# Designing a minibinder against an Escherichia coli T3SS component

Target sequence: MSQTKNRELLDKKIRSEIEVIKKIIAEFDVVKENVNALSEKAKTDPQAAEKLNKLIEGYTYGEERKLYDSALSKIEKTNRDNESSKI

Starting binder: SLVERALREVARLAAENPKNSRRALKILIQLMLNNILLEAMEKTGVGDEKEKEKLKKAVEEEEKELEEVLS

A model of the two together, with the target as the first chain:
Amino acid sequence: MSQTKNRELLDKKIRSEIEVIKKIIAEFDVVKENVNALSEKAKTDPQAAEKLNKLIEGYTYGEERKLYDSALSKIEKTNRDNESSKI
Amino acid sequence: SLVERALREVARLAAENPKNSRRALKILIQLMLNNILLEAMEKTGVGDEKEKEKLKKAVEEEEKELEEVLS
């Protein structure tokens, strides 16, 4: 009983960590897909190049970077003993 | 690829030190963001040298921090 229960508990812990990893990767994938799509269109479309410029500025200095980093920090804390506060 | 390597390291740490594994993943994802922005700038010519320099410095700091967390 104890050895089987210990394996089951460890497996649940590993699966829980994989779910956290998937959430963090999902946040990155949203940004990656936007950058990739605009980069392809920017080769031939000046409006896409301007949107890409704004996106890069936002993720380098702006509010978009703050939101991205905040989402990563929130997901990082989700499975801790401490609950994060909502705003 | 890099994501697969990061997942293996995070999974390895998850049983021993889950706080470090999540911190390592956060740093890695921030590093990957900086790199895709730098790559987009280089491929398209969009962006300026101040943005490039800021992101390059961030990458250097993140690589150093990541190595420390994974040690």
């Amino acid at each position: 009983m104890s050895q089987t229960k210990n394996r089951e508990l460890l497996d649940k812990k590993i699966r829980s960590e994989i779910e956290v990893i998937k959430k963090i990767i999902a946040e990155f994938d949203v940004v990656k897909e936007n950058v990739n799509a605009l980069s392809e269109k920017a080769k031939t479309d000046p409006q896409a190049a301007e949107k890409l410029n704004k996106l890069i500025e936002g993720y380098t200095y702006g509010e978009e970077r703050k939101l991205y980093d905040s989402a990563l920090s929130k997901i990082e804390k989700t499975n801790r003993d401490n609950e994060s506060s909502k705003i | 690829s890099l994501v697969e390597r990061a997942l293996r390291e995070v999974a390895r740490l998850a049983a021993e030190n889950p706080k470090n594994s999540r911190r390592a993943l956060k740093i890695l994802i921030q590093l990957m963001l900086n790199n895709i922005l730098l790559e987009a700038m280089e491929k398209t010519g969009v962006g300026d040298e101040k943005e490039k320099e800021k992101l390059k410095k961030a990458v250097e700091e993140e690589e150093k921090e990541l190595e420390e967390v994974l040690s």

All structures and binding outcomes here are computed predictions, not measurements.

## Mutant 1

Q: Binder Ala14 rests against target Glu17, and binder Glu51 against target Thr60 and Tyr61. What follows from changing alanine 14 to aspartate and glutamate 51 to aspartate?

A: The pair is predicted to be neutral, so the starting design remains the current lead. The binder shifts, and Asp14 forms a salt bridge with target Lys22, while the shorter Asp51 only grazes Tyr61. Gain and loss may cancel.

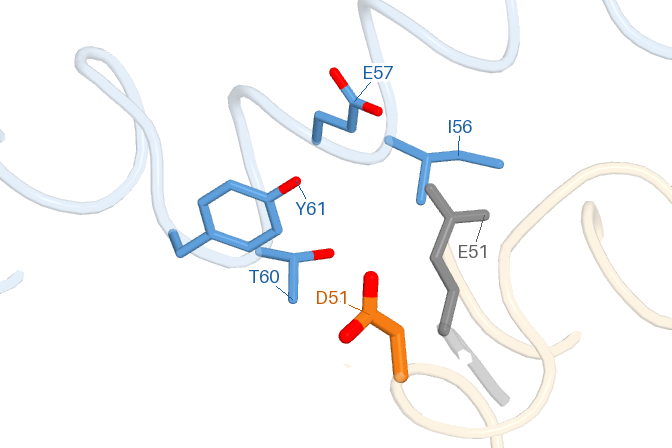
Glutamate 51 to aspartate near target Thr60 and Tyr61, with the old side chain gray, the new one orange and target residues blue. The close-ups each come from a single predicted structure, whose polar contacts are dashed; the discussion ignores those that don't recur across predictions.

## Mutant 2

Q: Binder Leu7 contacts target Ile21 and Ile25, and binder loop residue Val46 meets target Ala49, Leu52 and Asn53. How do leucine 7 to tyrosine and valine 46 to lysine fare?

A: Predicted affinity falls, and both are dropped. In a shifted pose, Tyr7 lies against target Lys22 and Ile25, but Lys46 finds no stable partner. A charged side chain may poorly suit valine's largely nonpolar patch.

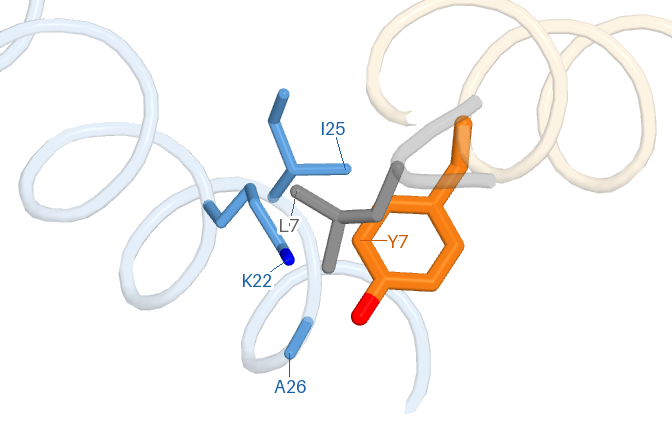
Leucine 7 to tyrosine near target Lys22 and Ile25, with the old binder overlaid on the new pose.

## Mutant 3

Q: Binder Leu33 sits against target Tyr59, Arg65 and Tyr68, and binder Leu55 against target Thr60. What about leucine 33 to isoleucine with leucine 55 to isoleucine?

A: This is expected to reduce affinity, so both leucines stay. Ile33 trades target Arg65 for Phe28, and Ile55 hardly reaches Thr60. Branching nearer the backbone may spoil the fit at either site.

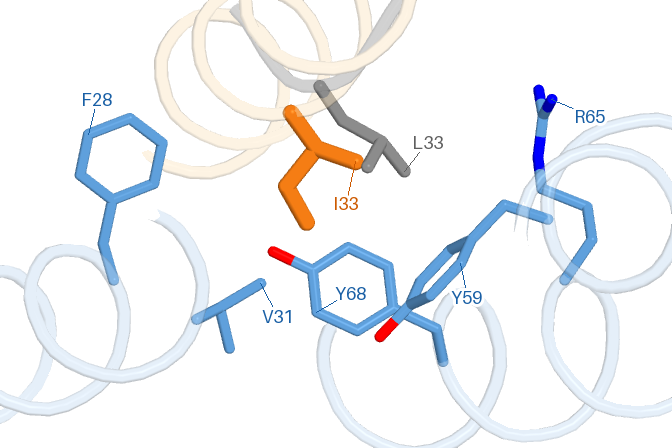
Leucine 33 to isoleucine among target Phe28, Tyr59, Arg65 and Tyr68.

## Mutant 4

Q: In the binder's second helix, Ile29 contacts target Ile24, Phe28, Tyr68 and Leu72, while Leu37 contacts target Ile56 and Tyr59. What happens with isoleucine 29 to valine and leucine 37 to threonine?

A: Predicted affinity falls sharply, and neither is kept. No reliable binding pose emerges. Polar threonine may be a poor match for a hydrophobic surface, but the two effects cannot be separated.

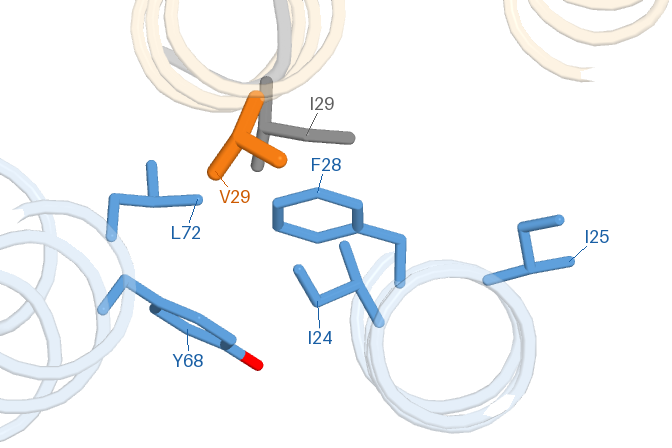
Isoleucine 29 to valine, with target Ile24, Phe28, Tyr68 and Leu72.

## Mutant 5

Q: Binder Gln30 hydrogen-bonds to target Asp69, and binder Gly47 brushes target Asn53. What do glutamine 30 to tyrosine and glycine 47 to alanine do?

A: They are predicted to be deleterious and are discarded. Tyr30 keeps the hydrogen bond and adds packing against target Arg65, Tyr68 and Leu72. However, Ala47 makes no lasting contact, and binder Lys54 leaves target Thr60 and Tyr61. Perhaps the loop needs glycine's flexibility.

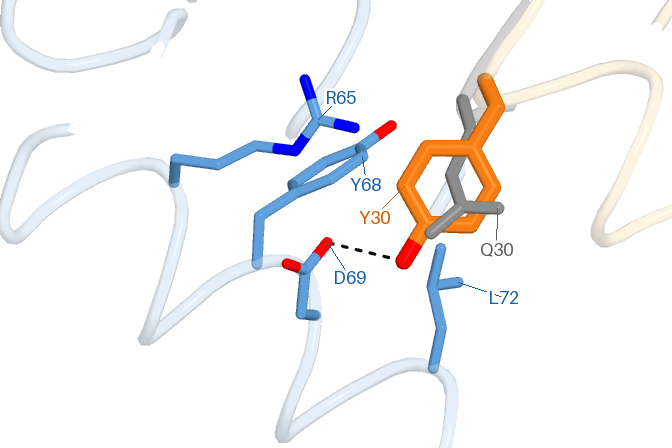
Glutamine 30 to tyrosine beside target Arg65, Tyr68, Asp69 and Leu72.

## Mutant 6

Q: Binder Leu33 lies against target Tyr59, Arg65 and Tyr68. What is the effect of leucine 33 to glutamine alone?

A: It is predicted to be strongly deleterious, so leucine stays. The complex cannot be modeled with confidence. Burying a polar amide beside two aromatic rings probably costs hydration without repaying it in hydrogen bonds.

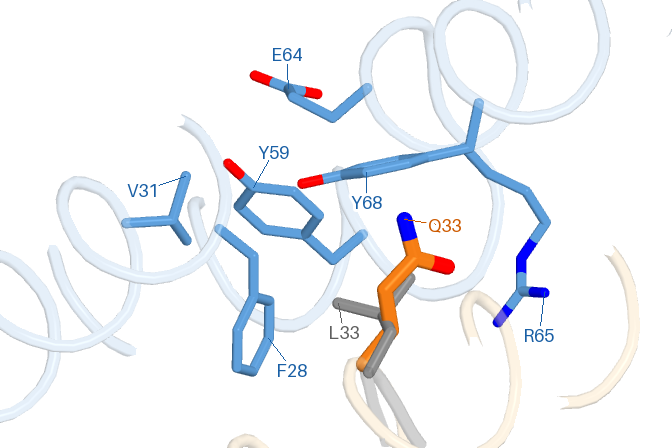
Leucine 33 to glutamine, with target Phe28, Tyr59, Arg65 and Tyr68.

## Mutant 7

Q: Binder Leu7 touches target Ile21 and Ile25, while binder Asp48 has no regular partner. Where do leucine 7 to arginine and aspartate 48 to lysine lead?

A: Predicted affinity rises, making this the current lead. Arg7 forms a salt bridge with target Asp29, while Lys48 has no steady contact in this model. Both changes add positive charge, which may suit nearby acidic target residues.

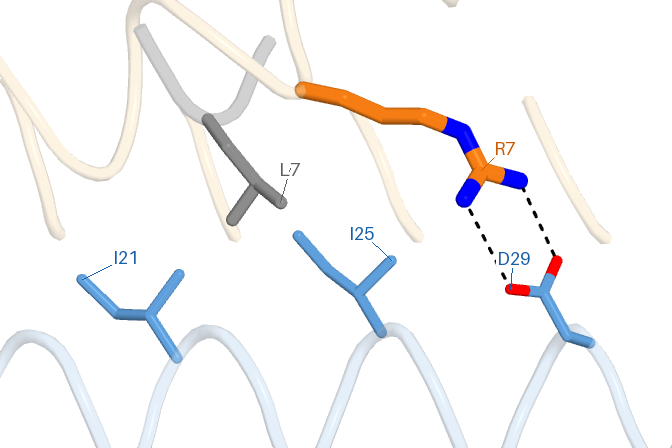
Leucine 7 to arginine near target Ile21, Ile25 and Asp29.

## Mutant 8

Q: Binder Ala11 grazes target Ile18, and binder Lys26 contacts target Leu72 and pairs with Glu76. How does the design respond to alanine 11 to tyrosine and lysine 26 to arginine?

A: The pair is expected to enhance affinity, and both join the current lead. Tyr11 spreads over target Ile18, Ile21 and Lys22. Arg26 keeps lysine's contacts and also packs against Glu76, and binder Lys19 gains a salt bridge to target Glu83. Broader coverage plausibly helps, though neither change is isolated.

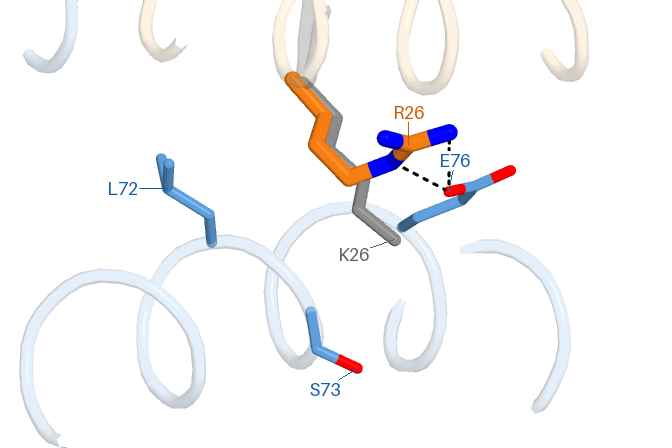
Lysine 26 to arginine beside target Leu72 and Glu76.

## Mutant 9

Q: Binder Ile36 meets target Phe28, Lys32 and Val35, and binder Val46 meets target Ala49, Leu52 and Asn53. What comes of isoleucine 36 to arginine with valine 46 to isoleucine?

A: Affinity is predicted to fall, and the current lead stands. Arg36 loses Phe28 and brings positive charge close to target Lys32, where repulsion is likely. Ile46 also loses Leu52.

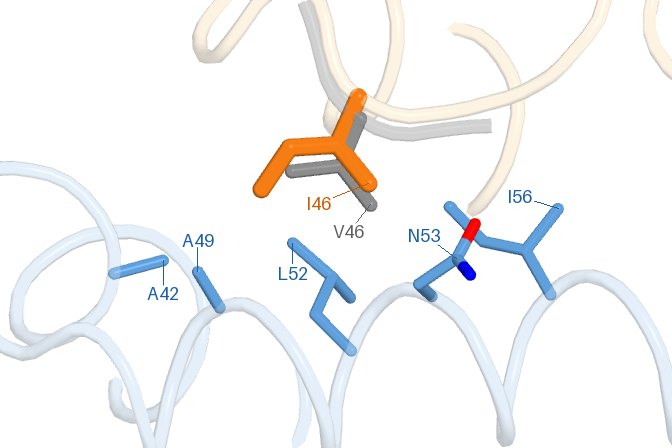
Valine 46 to isoleucine near target Ala49, Leu52 and Asn53.

## Mutant 10

Q: Binder Leu33 now touches target Phe28, Tyr59 and Tyr68, and binder Glu51 touches target Thr60 and Tyr61. What about leucine 33 to alanine and glutamate 51 to asparagine?

A: The combination is predicted to be deleterious and is set aside. Ala33 keeps the same neighbors, and Asn51 hydrogen-bonds to Thr60 and Tyr61. Those bonds may not offset alanine's poorer filling of the aromatic site.

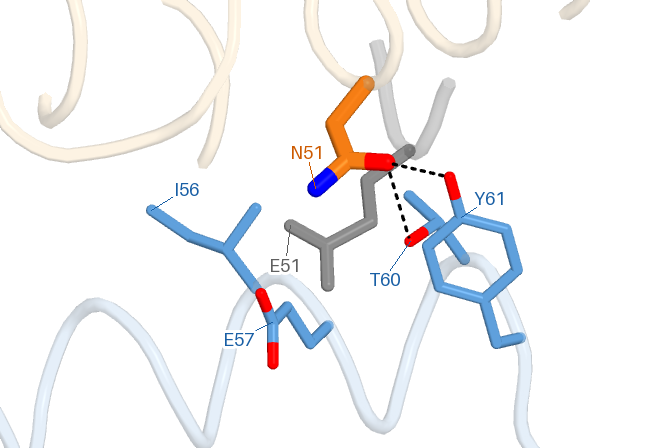
Glutamate 51 to asparagine beside target Thr60 and Tyr61.

## Mutant 11

Q: Binder Lys43 skims target Asn36 and the target's own Lys43, while binder Thr44 rests on target Ser39 and Leu52. How do lysine 43 to phenylalanine and threonine 44 to glutamate fare?

A: They are expected to reduce affinity greatly, and both are dropped. Phe43 lies against target Ser39 and Lys43, but Glu44 loses threonine's partners and only brushes target Ile56. A long, charged side chain may not fit that partly nonpolar spot.

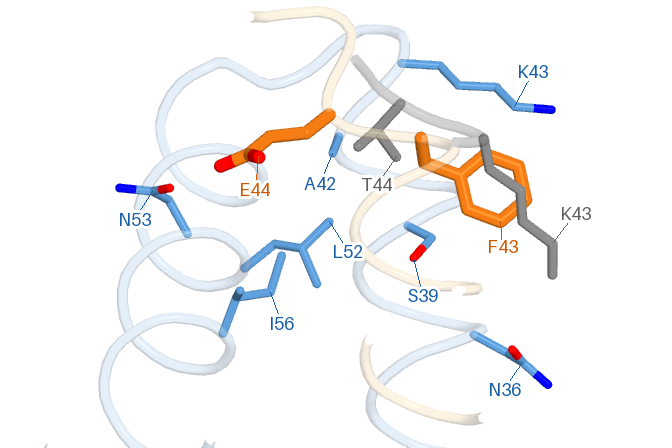
Lysine 43 to phenylalanine and threonine 44 to glutamate near target Ser39, Lys43, Leu52 and Ile56.

## Mutant 12

Q: Glu51, in the binder's third helix, lies against target Thr60 and Tyr61. What does glutamate 51 to isoleucine do alone?

A: It is predicted to be beneficial and enters the current lead. Ile51 keeps both contacts and adds target Glu57. A nonpolar side chain probably packs better here while removing negative charge near that glutamate.

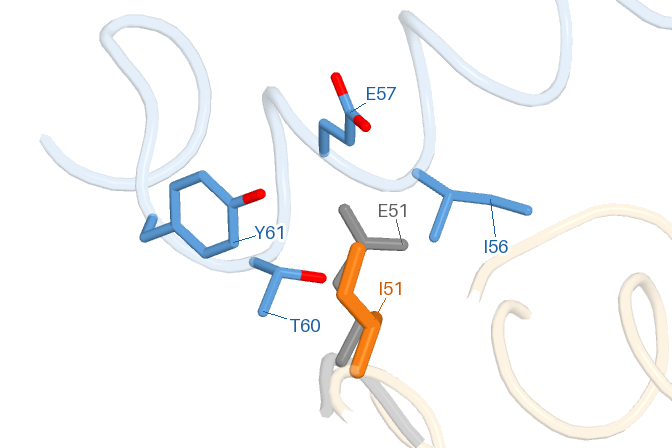
Glutamate 51 to isoleucine beside target Glu57, Thr60 and Tyr61.

## Mutant 13

Q: Binder Pro18 grazes target Glu17 and Asn79, and binder Ile29 contacts target Ile24, Ile25, Phe28, Tyr68 and Leu72. What follows from proline 18 to serine and isoleucine 29 to alanine?

A: Predicted affinity holds about level, and neither is adopted. Ser18 has no steady contact, and Ala29 retains only Tyr68 and Leu72. The contacts do not explain this tolerance, but it suggests Thr37 mattered more than side-chain size at 29 in mutant 4.

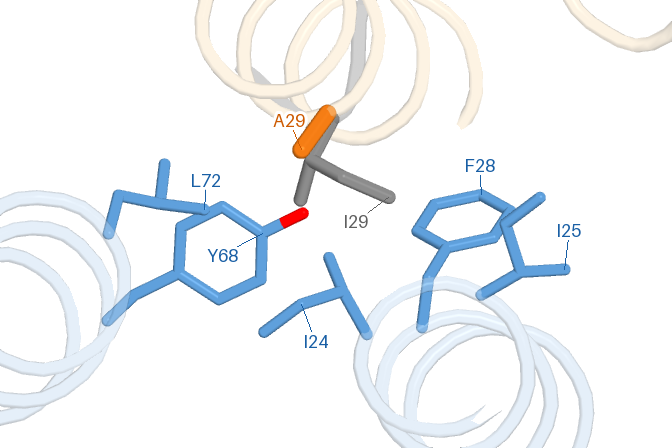
Isoleucine 29 to alanine, with target Ile24, Ile25, Phe28, Tyr68 and Leu72.

## Mutant 14

Q: Binder Leu37 contacts target Ile56 and Tyr59, and binder Lys48 now pairs with target Glu57. What happens with leucine 37 to isoleucine and lysine 48 to arginine?

A: The result is predicted to be neutral, leaving the current lead in place. Both new residues keep the old partners, probably because hydrophobicity at 37 and positive charge at 48 are preserved.

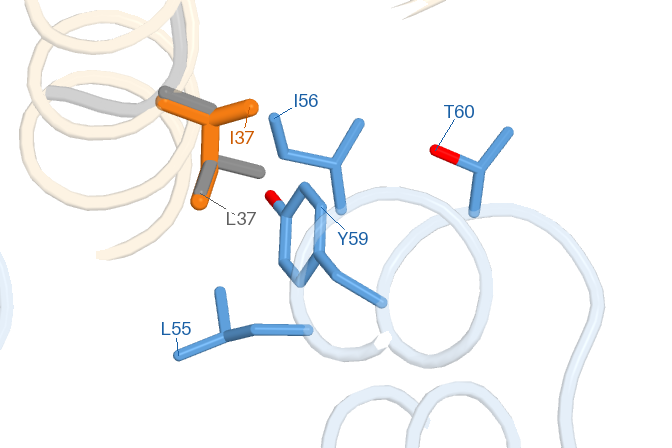
Leucine 37 to isoleucine beside target Ile56 and Tyr59.

## Mutant 15

Q: Binder Ile29 touches target Ile24, Ile25, Phe28, Tyr68 and Leu72, while binder Ile36 now touches target Lys32 and Val35. What about isoleucine 29 to methionine and isoleucine 36 to leucine?

A: Predicted affinity rises, and the mutant becomes the current lead. Met29 keeps those neighbors and adds a backbone hydrogen bond with Tyr68, while Leu36 also reaches target Phe28 and Val31. The pair may fit this hydrophobic stretch more closely, though the credit cannot be divided.

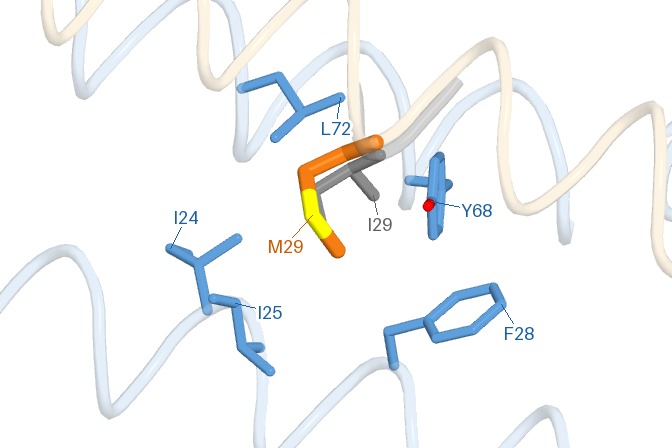
Isoleucine 29 to methionine among target Ile24, Ile25, Phe28, Tyr68 and Leu72.

## Mutant 16

Q: Binder Lys19 forms a salt bridge with target Glu83, and binder Glu62 skims target Arg65. What do lysine 19 to leucine and glutamate 62 to phenylalanine do?

A: Little change in affinity is expected, and neither is kept. Leu19 loses the bridge, and Phe62 still only skims Arg65. The bridge may contribute little, as is common for exposed charge pairs.

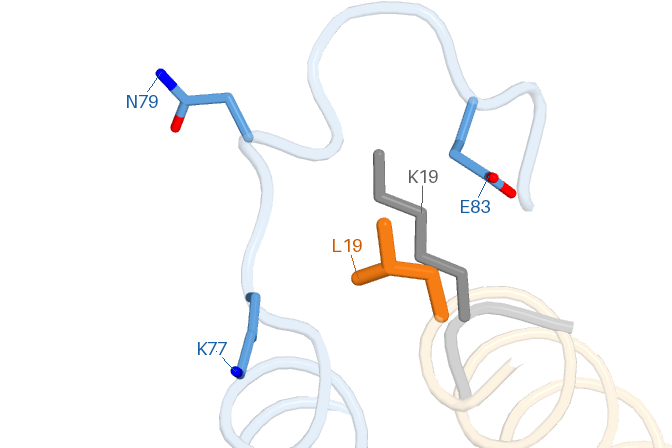
Lysine 19 to leucine near target Asn79 and Glu83.

## Mutant 17

Q: With binder Lys19 still paired to target Glu83, what is the effect of lysine 19 to arginine alone?

A: It is predicted to be neutral, so lysine stays. Arg19 gives up the bridge and approaches the like-charged target Arg80, again suggesting that this position matters little.

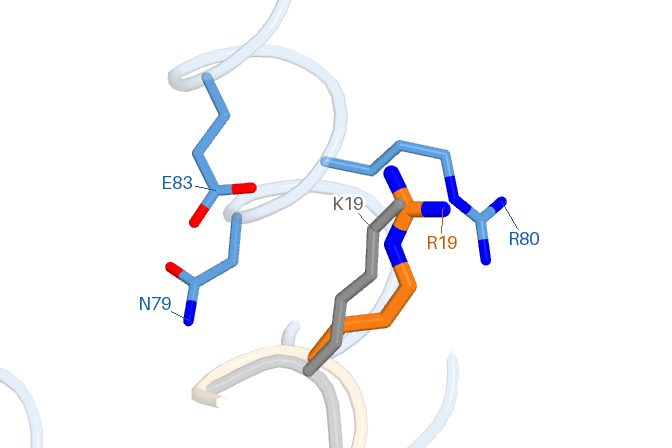
Lysine 19 to arginine near target Arg80 and Glu83.

## Mutant 18

Q: Binder Val10 touches target Ile21. Binder Arg22 pairs with target Glu17, hydrogen-bonds to the Ile75 backbone and contacts Asn79. How do valine 10 to phenylalanine and arginine 22 to isoleucine fare?

A: They are expected to reduce affinity and are discarded. Phe10 finds no stable partner, Ile22 merely packs against target Ile75 and Glu76, and binder Tyr11 loses its patch. Both lost polar bonds and disturbed packing along the first helix may contribute.

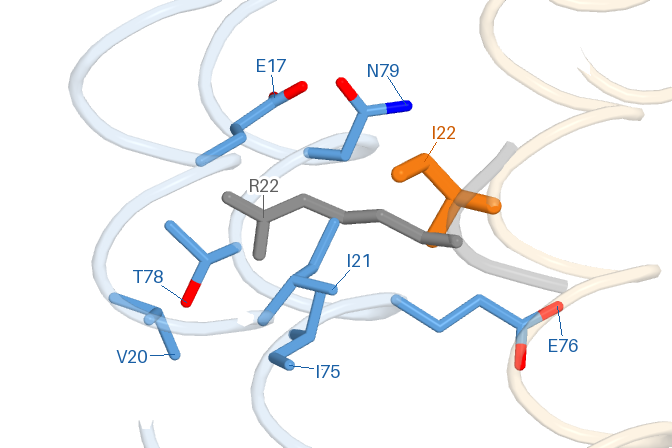
Arginine 22 to isoleucine near target Glu17, Ile75, Glu76 and Asn79.

## Mutant 19

Q: Binder Arg23 brushes target Glu76, and binder Leu25 contacts target Ile21 and Ile24. What comes of arginine 23 to histidine and leucine 25 to phenylalanine?

A: Predicted affinity falls, and both are dropped. His23 makes no lasting contact. Phe25 adds target Ile25, Leu72 and Ile75, but binder Tyr11 loses target Ile21 and Lys22, so the larger ring may displace its neighbors.

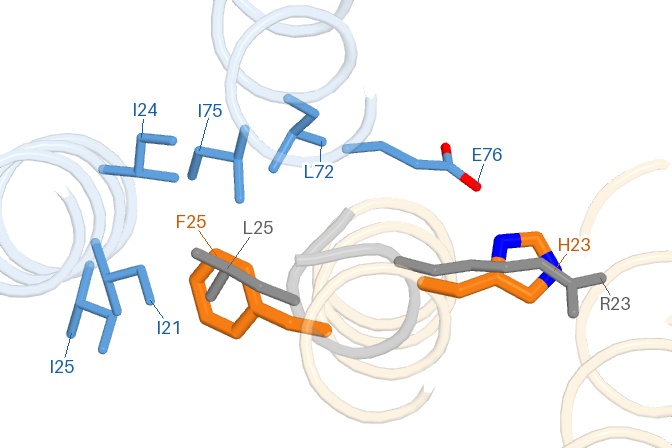
Arginine 23 to histidine and leucine 25 to phenylalanine near target Ile21, Ile24, Leu72 and Glu76.

## What this target wants

The best design is mutant 15: SLVERARREVYRLAAENPKNSRRALRILMQLMLNNLLLEAMEKTGVGKEKIKEKLKKAVEEEEKELEEVLS

It carries Arg7, Tyr11, Arg26, Met29, Leu36, Lys48 and Ile51. Its predicted affinity is far above the start's, and its interface is modeled with confidence.

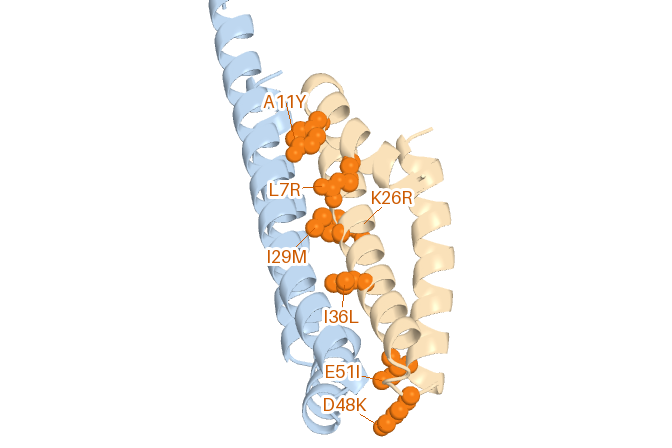
The final complex, with the target pale blue, the binder pale orange and side chains that differ from the start as orange spheres.

The predictions favor a hydrophobic face on the binder's second helix: Leu25, Met29, Met32, Leu33, Leu36 and Leu37, covering the target's Ile21 to Val35 stretch and its Ile56, Tyr59, Tyr68 and Leu72. Leucine at 33 is the clearest preference, whereas 29 can tolerate alanine. On the flanks, they favor binder Tyr11 over target Ile18 and Ile21, compact Thr44 and Val46 against target Leu52, and nonpolar Ile51 against target Thr60 and Tyr61.

Positive binder residues appear best placed opposite target acids: Arg22 with Glu17, Arg26 with Glu76 and Lys48 with Glu57. Lys19's bridge seems dispensable, and Arg7's does not persist in the final model.

The predictions argue against glutamine at binder position 33. Less certainly, because these changes came in pairs, they disfavor a polar residue at 37, charge at 36, 44 or 46, bulky rings at 10 or 25, and removing Arg22.